# Side-chain swaps in a minibinder against a Marinobacter exonuclease

The target is an exonuclease from Marinobacter.

Target sequence: MYILDIQASGTGAESYPAEIAWCRMDGSESYSTLINPDSVDGWKAWSHHAARYGLTRQECCERGDTVAYVARRVGDLLKDYPVYSESPIQDQQWLDKLFMSAGKRCPAKLVSIEHAVPSPRRLELHRYLMARRDEHNAAANSLLLARAIRQIKGTATPRSRNQSALSSPFKWLKGFSFVT

Starting binder: MRDFYRFMYELFEAAYEKLRGNDELILQFYRAFRQLAREYGPRDKEYYEDAKRIARKLFDEFARRAR

Every structure here is predicted, and every outcome comes from comparing computed ratings of the interface, so neither is a measurement.

## 1. Ala37 to Gln

Binder Ala37, in helix 2, has no stable contact with the target. The candidate ranks higher and becomes the working design. Gln37 rests against target Met130, suggesting that the longer side chain fills space alanine cannot reach. Binder Arg34 also gains contact with target Arg133, while binder Pro42 loses target Tyr53.

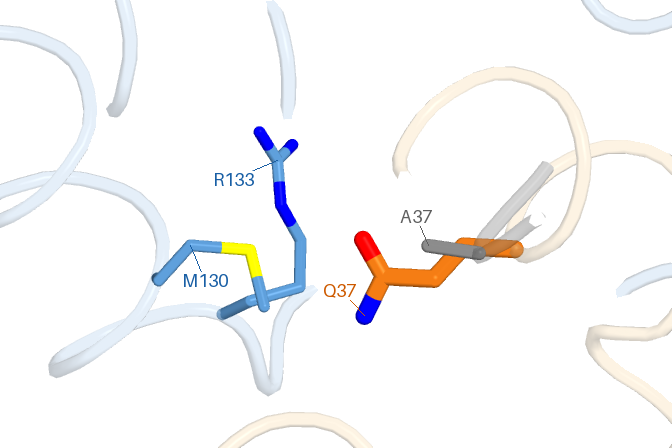
Ala37 to Gln, with the old side chain gray, the new one orange, and target Met130 and Arg133 blue. The close-ups each come from a single predicted structure, whose polar contacts are dashed; the text follows the consensus of the predictions, so the two can differ.

## 2. Arg6 to Val and Phe12 to Glu

In binder helix 1, Arg6 grazes target Trp172, and Phe12 lies against target Arg127 and Met130. The pair is predicted to diminish binding and is dropped. No reliable binding arrangement emerges. Putting a charge where a ring covered methionine is a plausible cause, but neither swap is tested alone.

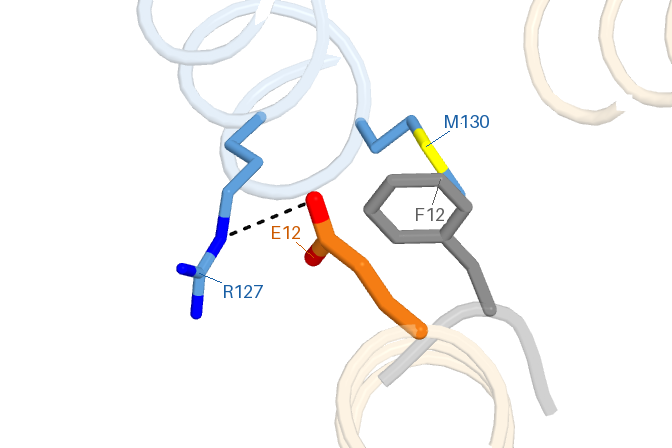
Phe12 to Glu, with target Arg127 and Met130.

## 3. Pro42 to Phe

Pro42, in the binder loop after helix 2, now lacks a consistent target partner. The candidate ranks about level with the working design, so proline stays. Phe42 reaches target Arg52, Tyr53 and His136, but the added contact brings no evident benefit.

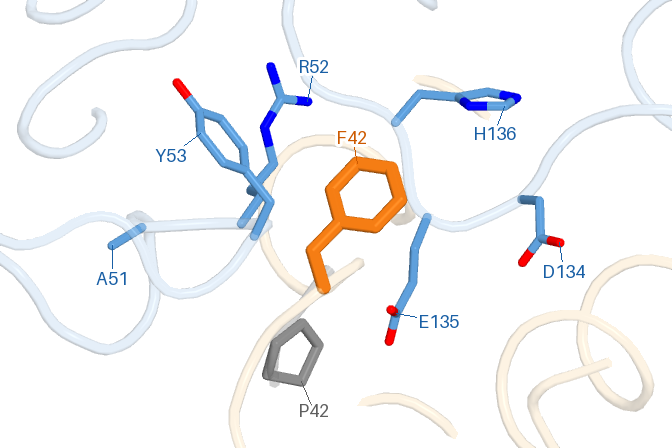
Pro42 to Phe, with target residues including Arg52, Tyr53 and His136.

## 4. Tyr9 to Arg

Binder Tyr9, in helix 1, covers target Met130 and Ala131. Predicted binding hardly changes, and the swap is set aside. In a shifted pose, Arg9 keeps the Ala131 contact and hydrogen-bonds to the backbone of target Arg133, perhaps offsetting the loss of Met130.

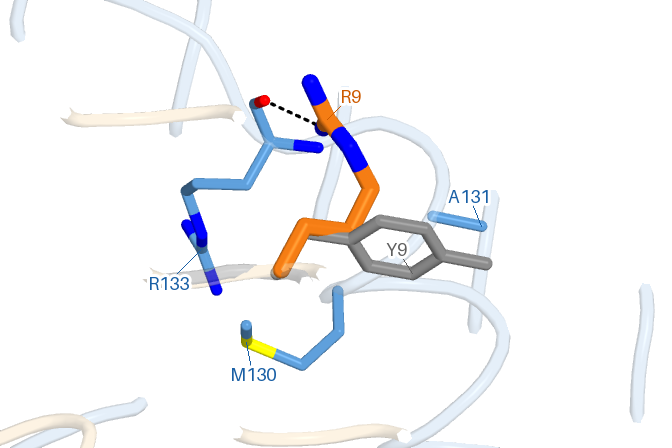
Tyr9 to Arg near target Met130, Ala131 and Arg133, with the old binder overlaid on the new pose.

## 5. Arg2 to Leu

Arg2, at the binder's N-terminal end, has no persistent target contact in the working design. The score is essentially unchanged, and arginine remains. The binder shifts, but Leu2 finds no partner either, which may explain the tie.

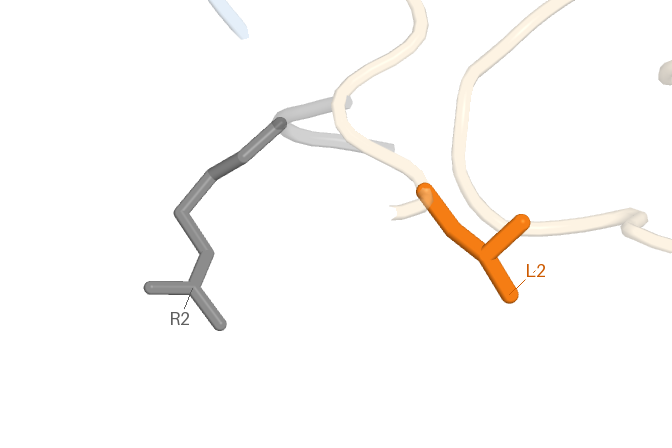
Arg2 to Leu, with the old binder overlaid on the new pose and no target residue close enough to draw.

## 6. Arg6 to Lys and Glu10 to Arg

Both binder residues sit in helix 1 and touch target Trp172, Arg6 only faintly. Affinity is expected to stay similar, and neither swap is kept. Neither new side chain holds a target contact, while binder Glu17 picks up target Phe170. The Trp172 contact appears dispensable.

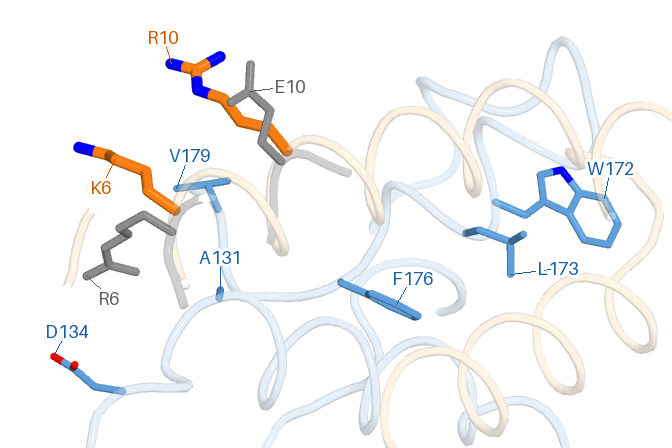
Arg6 to Lys and Glu10 to Arg, with target residues including Trp172 and Leu173.

## 7. Tyr47 to Ala

From binder helix 3, Tyr47 leans on target His48 and His49. This candidate ranks about the same and is not adopted. The pose moves, and Ala47 only brushes target Arg52. Losing the ring costs so little that its histidine contacts are probably peripheral.

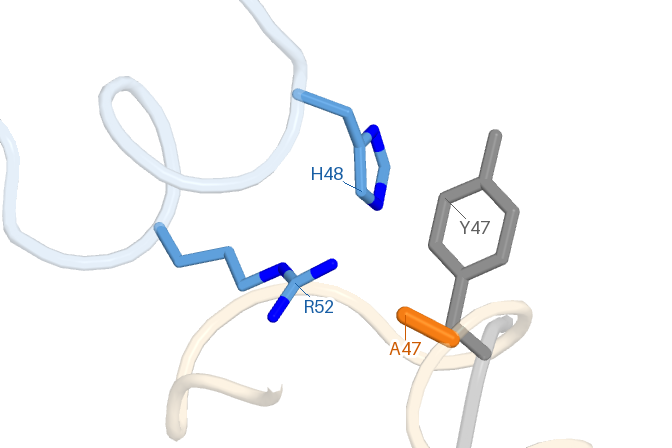
Tyr47 to Ala near target His48 and Arg52, with the old binder overlaid on the new pose.

## 8. Glu10 to Ser

Binder Glu10 lies against target Trp172 from helix 1. The swap is neutral by the score, so glutamate stays. The binder repositions and Ser10 makes no lasting contact, again suggesting that this link to Trp172 contributes little.

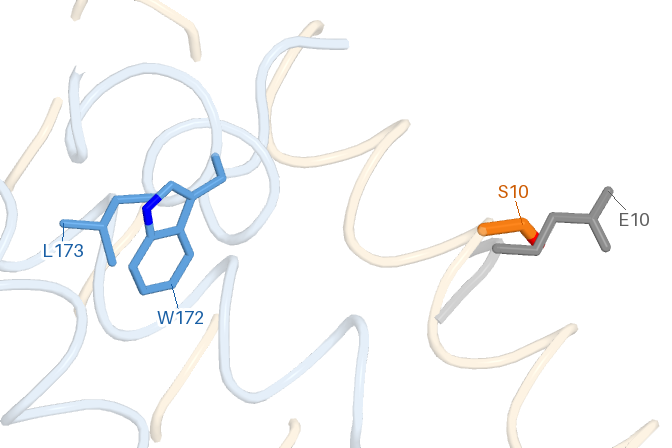
Glu10 to Ser, with target Trp172 and Leu173.

## 9. Glu10 to Arg and Arg43 to Pro

Binder Glu10 meets target Trp172, while Arg43, in the binder loop, meets target Tyr53. Together the swaps leave predicted binding much as it was, and both are discarded. In the altered pose, Arg10 has no regular partner and Pro43 skims target Arg52. Binder Tyr47 also reaches Arg52, possibly compensating for the lost contacts.

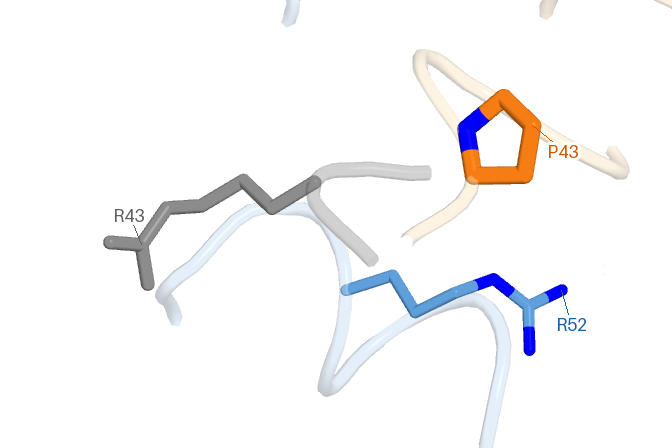
Arg43 to Pro near target Arg52, with the old binder overlaid on the new pose.

## 10. Pro42 to Gly and Tyr48 to Gln

Neither Pro42 in the binder loop nor Tyr48 in helix 3 engages the target consistently. The candidate is superior by the score, and both swaps enter the working design. The pose shifts, with Gly42 lightly touching target Ala51, Arg52 and Glu135, and Gln48 making no stable contact. These contacts do not explain the gain. A more flexible loop might help the helices settle, but neither swap can be credited alone.

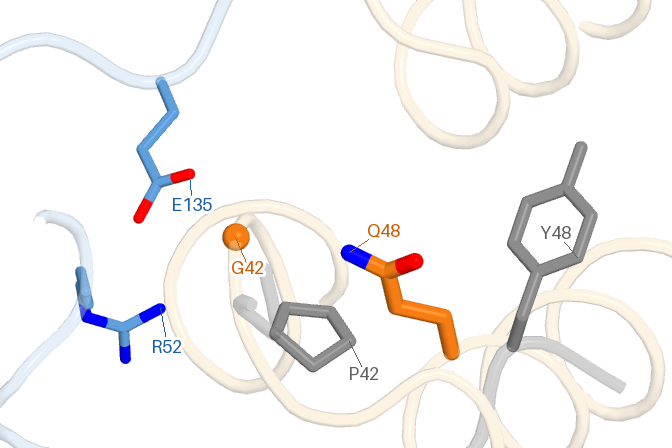
Pro42 to Gly and Tyr48 to Gln, with target Arg52 and Glu135 and the old binder overlaid on the new pose.

## 11. Met1 to Ile

The binder's first residue, Met1, rests on target Arg132. Replacing it is expected to reduce affinity, so methionine stays. Ile1 contacts target Glu135 instead. Its shorter, branched side chain may be unable to lie along the arginine as flexible methionine can.

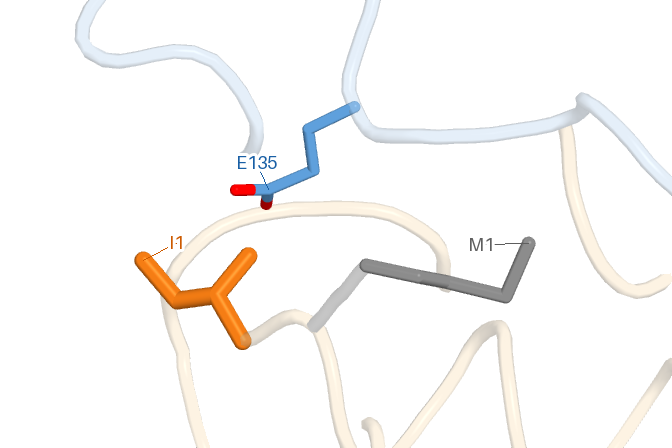
Met1 to Ile near target Glu135, with the old binder overlaid on the new pose.

## 12. Tyr30 to Arg

Binder Tyr30, in helix 2, sits against target His126 and Met130. The candidate ranks lower and is rejected. As the pose shifts, Arg30 forms a salt bridge with target Glu86 and a hydrogen bond to His126, but it leaves Met130 and approaches the positive target Arg133. Lost aromatic packing and charge repulsion probably outweigh the new polar bonds.

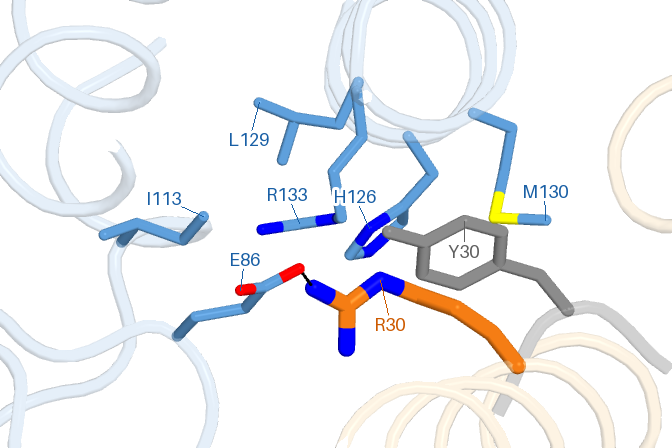
Tyr30 to Arg, with target residues including Glu86, His126, Met130 and Arg133.

## 13. Phe7 to Trp

In binder helix 1, Phe7 touches target Trp172. The ranking barely moves, and phenylalanine is retained. Trp7 has no dependable target contact, although binder Arg43 gains a salt bridge to target Glu135. Once more, contact with Trp172 seems optional.

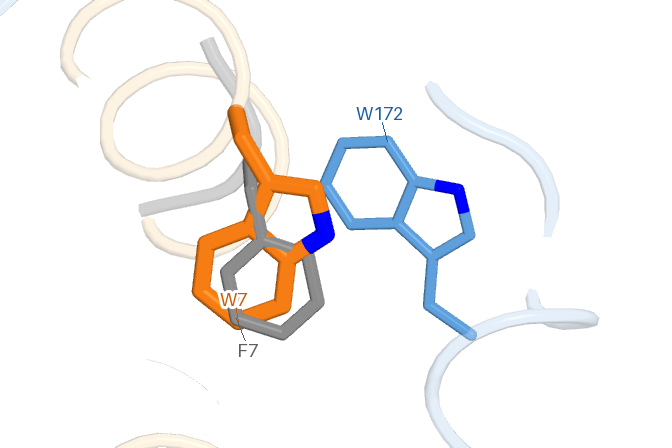
Phe7 to Trp, with target Trp172.

## 14. Phe33 to Leu

Binder Phe33, in helix 2, presses against target Met130. The swap is predicted to boost binding and joins the working design. Leu33 keeps that contact in a shifted pose, where binder Glu13 packs against target Arg127 and binder Tyr47 leaves target His49. A smaller hydrophobic side chain may let the binder seat more snugly on this target helix.

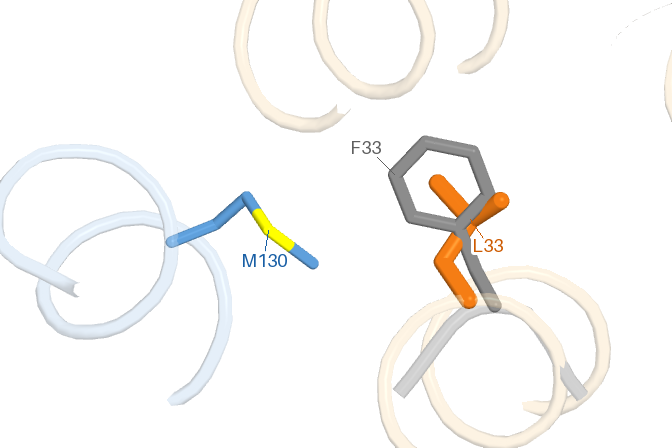
Phe33 to Leu, with target Met130.

## 15. Arg34 to Ser

Arg34, in binder helix 2, forms a salt bridge with target Glu86 while lying against the like-charged target Arg133. Expected affinity is about equal, so arginine stays. Ser34 hydrogen-bonds to Arg133, as binder Tyr30 and Gln37 now do. These bonds and the relief of repulsion may balance the missing salt bridge.

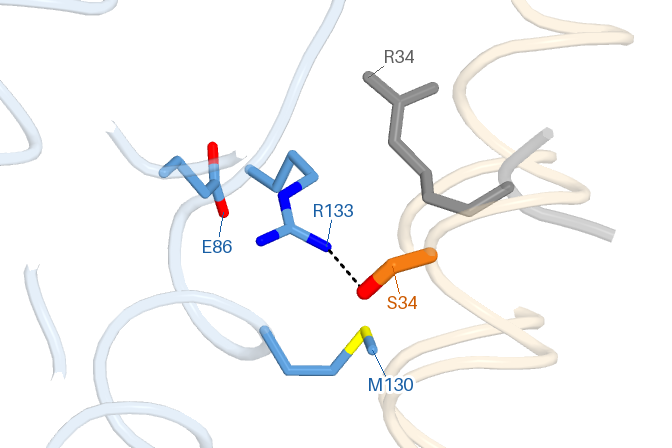
Arg34 to Ser, with target Glu86, Met130 and Arg133.

## 16. Arg38 to Val

Further along helix 2, binder Arg38 hydrogen-bonds to target Ser87 and Gln90. The candidate roughly ties with the working design and is not carried forward. Val38 gives up both bonds and makes a backbone hydrogen bond to target Arg52. The original bonds may be worth little, since water competes for such polar groups.

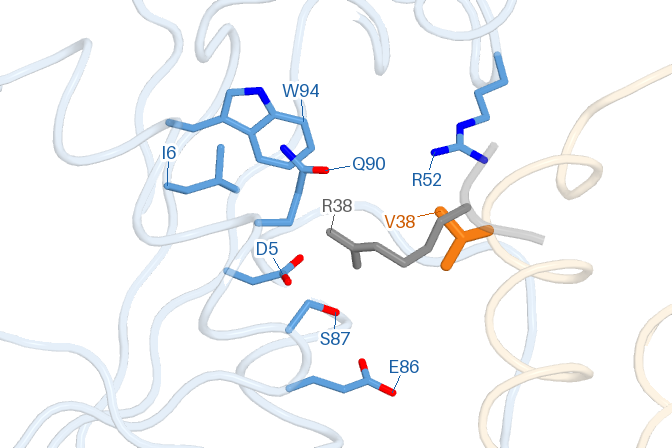
Arg38 to Val, with target residues including Arg52, Ser87 and Gln90.

## 17. Met1 to Asn

Binder Met1 still lies against target Arg132. This candidate is inferior by the score, leaving the working design unchanged. Asn1 hydrogen-bonds to target Glu135, while binder Arg2 loses its salt bridge to that residue and its backbone hydrogen bond to target Asp134. Isoleucine and asparagine both abandon Arg132, which suggests that this contact matters.

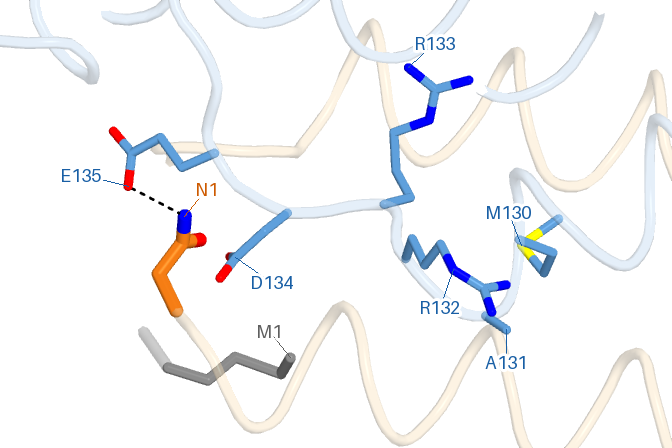
Met1 to Asn, with target residues including Arg132, Asp134 and Glu135.

## The best design and what the target favors

The best design is candidate 14, which carries Phe33 to Leu, Ala37 to Gln, Pro42 to Gly and Tyr48 to Gln. It ranks far higher than the start, and its interface is predicted with confidence.

Final binder: MRDFYRFMYELFEAAYEKLRGNDELILQFYRALRQLQREYGGRDKEYQEDAKRIARKLFDEFARRAR

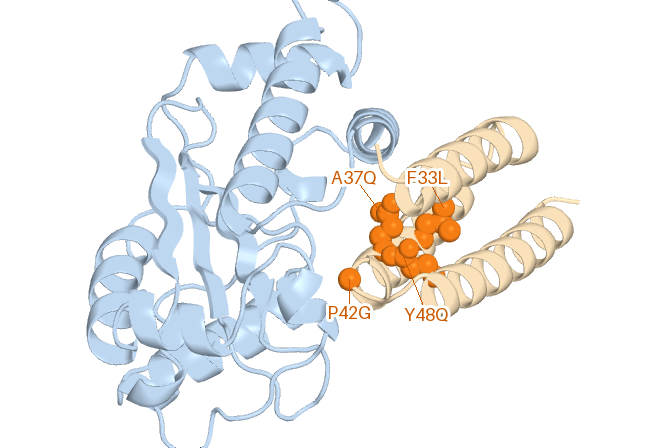
The final complex, with the target pale blue, the binder pale orange and side chains that differ from the start as orange spheres.

The predictions favor a binder that covers the target helix from Leu123 to Arg132 with hydrophobic side chains. Target Met130 is central, surrounded by binder Tyr9, Phe12, Tyr30 and Leu33. Binder Tyr16, Asp23, Ile26 and Leu27 gather around target Leu123, and binder Tyr5 lies along the target loop from Arg133 to Glu135. Salt bridges join binder Arg2, Glu13 and Arg31 to target Glu135, Arg127 and Glu114, respectively.

Among the binder residues compared, the predictions prefer methionine at position 1, tyrosine at 30, leucine at 33 and glutamine at 37, along with Gly42 and Gln48 as a pair. Keeping Phe12 also looks favorable, though that evidence comes from a double swap. Positions 9, 34, 38 and 47 each tolerate the replacement tried, as does position 10, and contacts with target Trp172 seem to count for little.

The predictions disfavor trading the ring at binder position 30, and possibly 12, for a charged side chain, or replacing Met1 with a shorter branched or polar residue. Well-fitted nonpolar contact around target Met130 appears more valuable than additional polar bonds.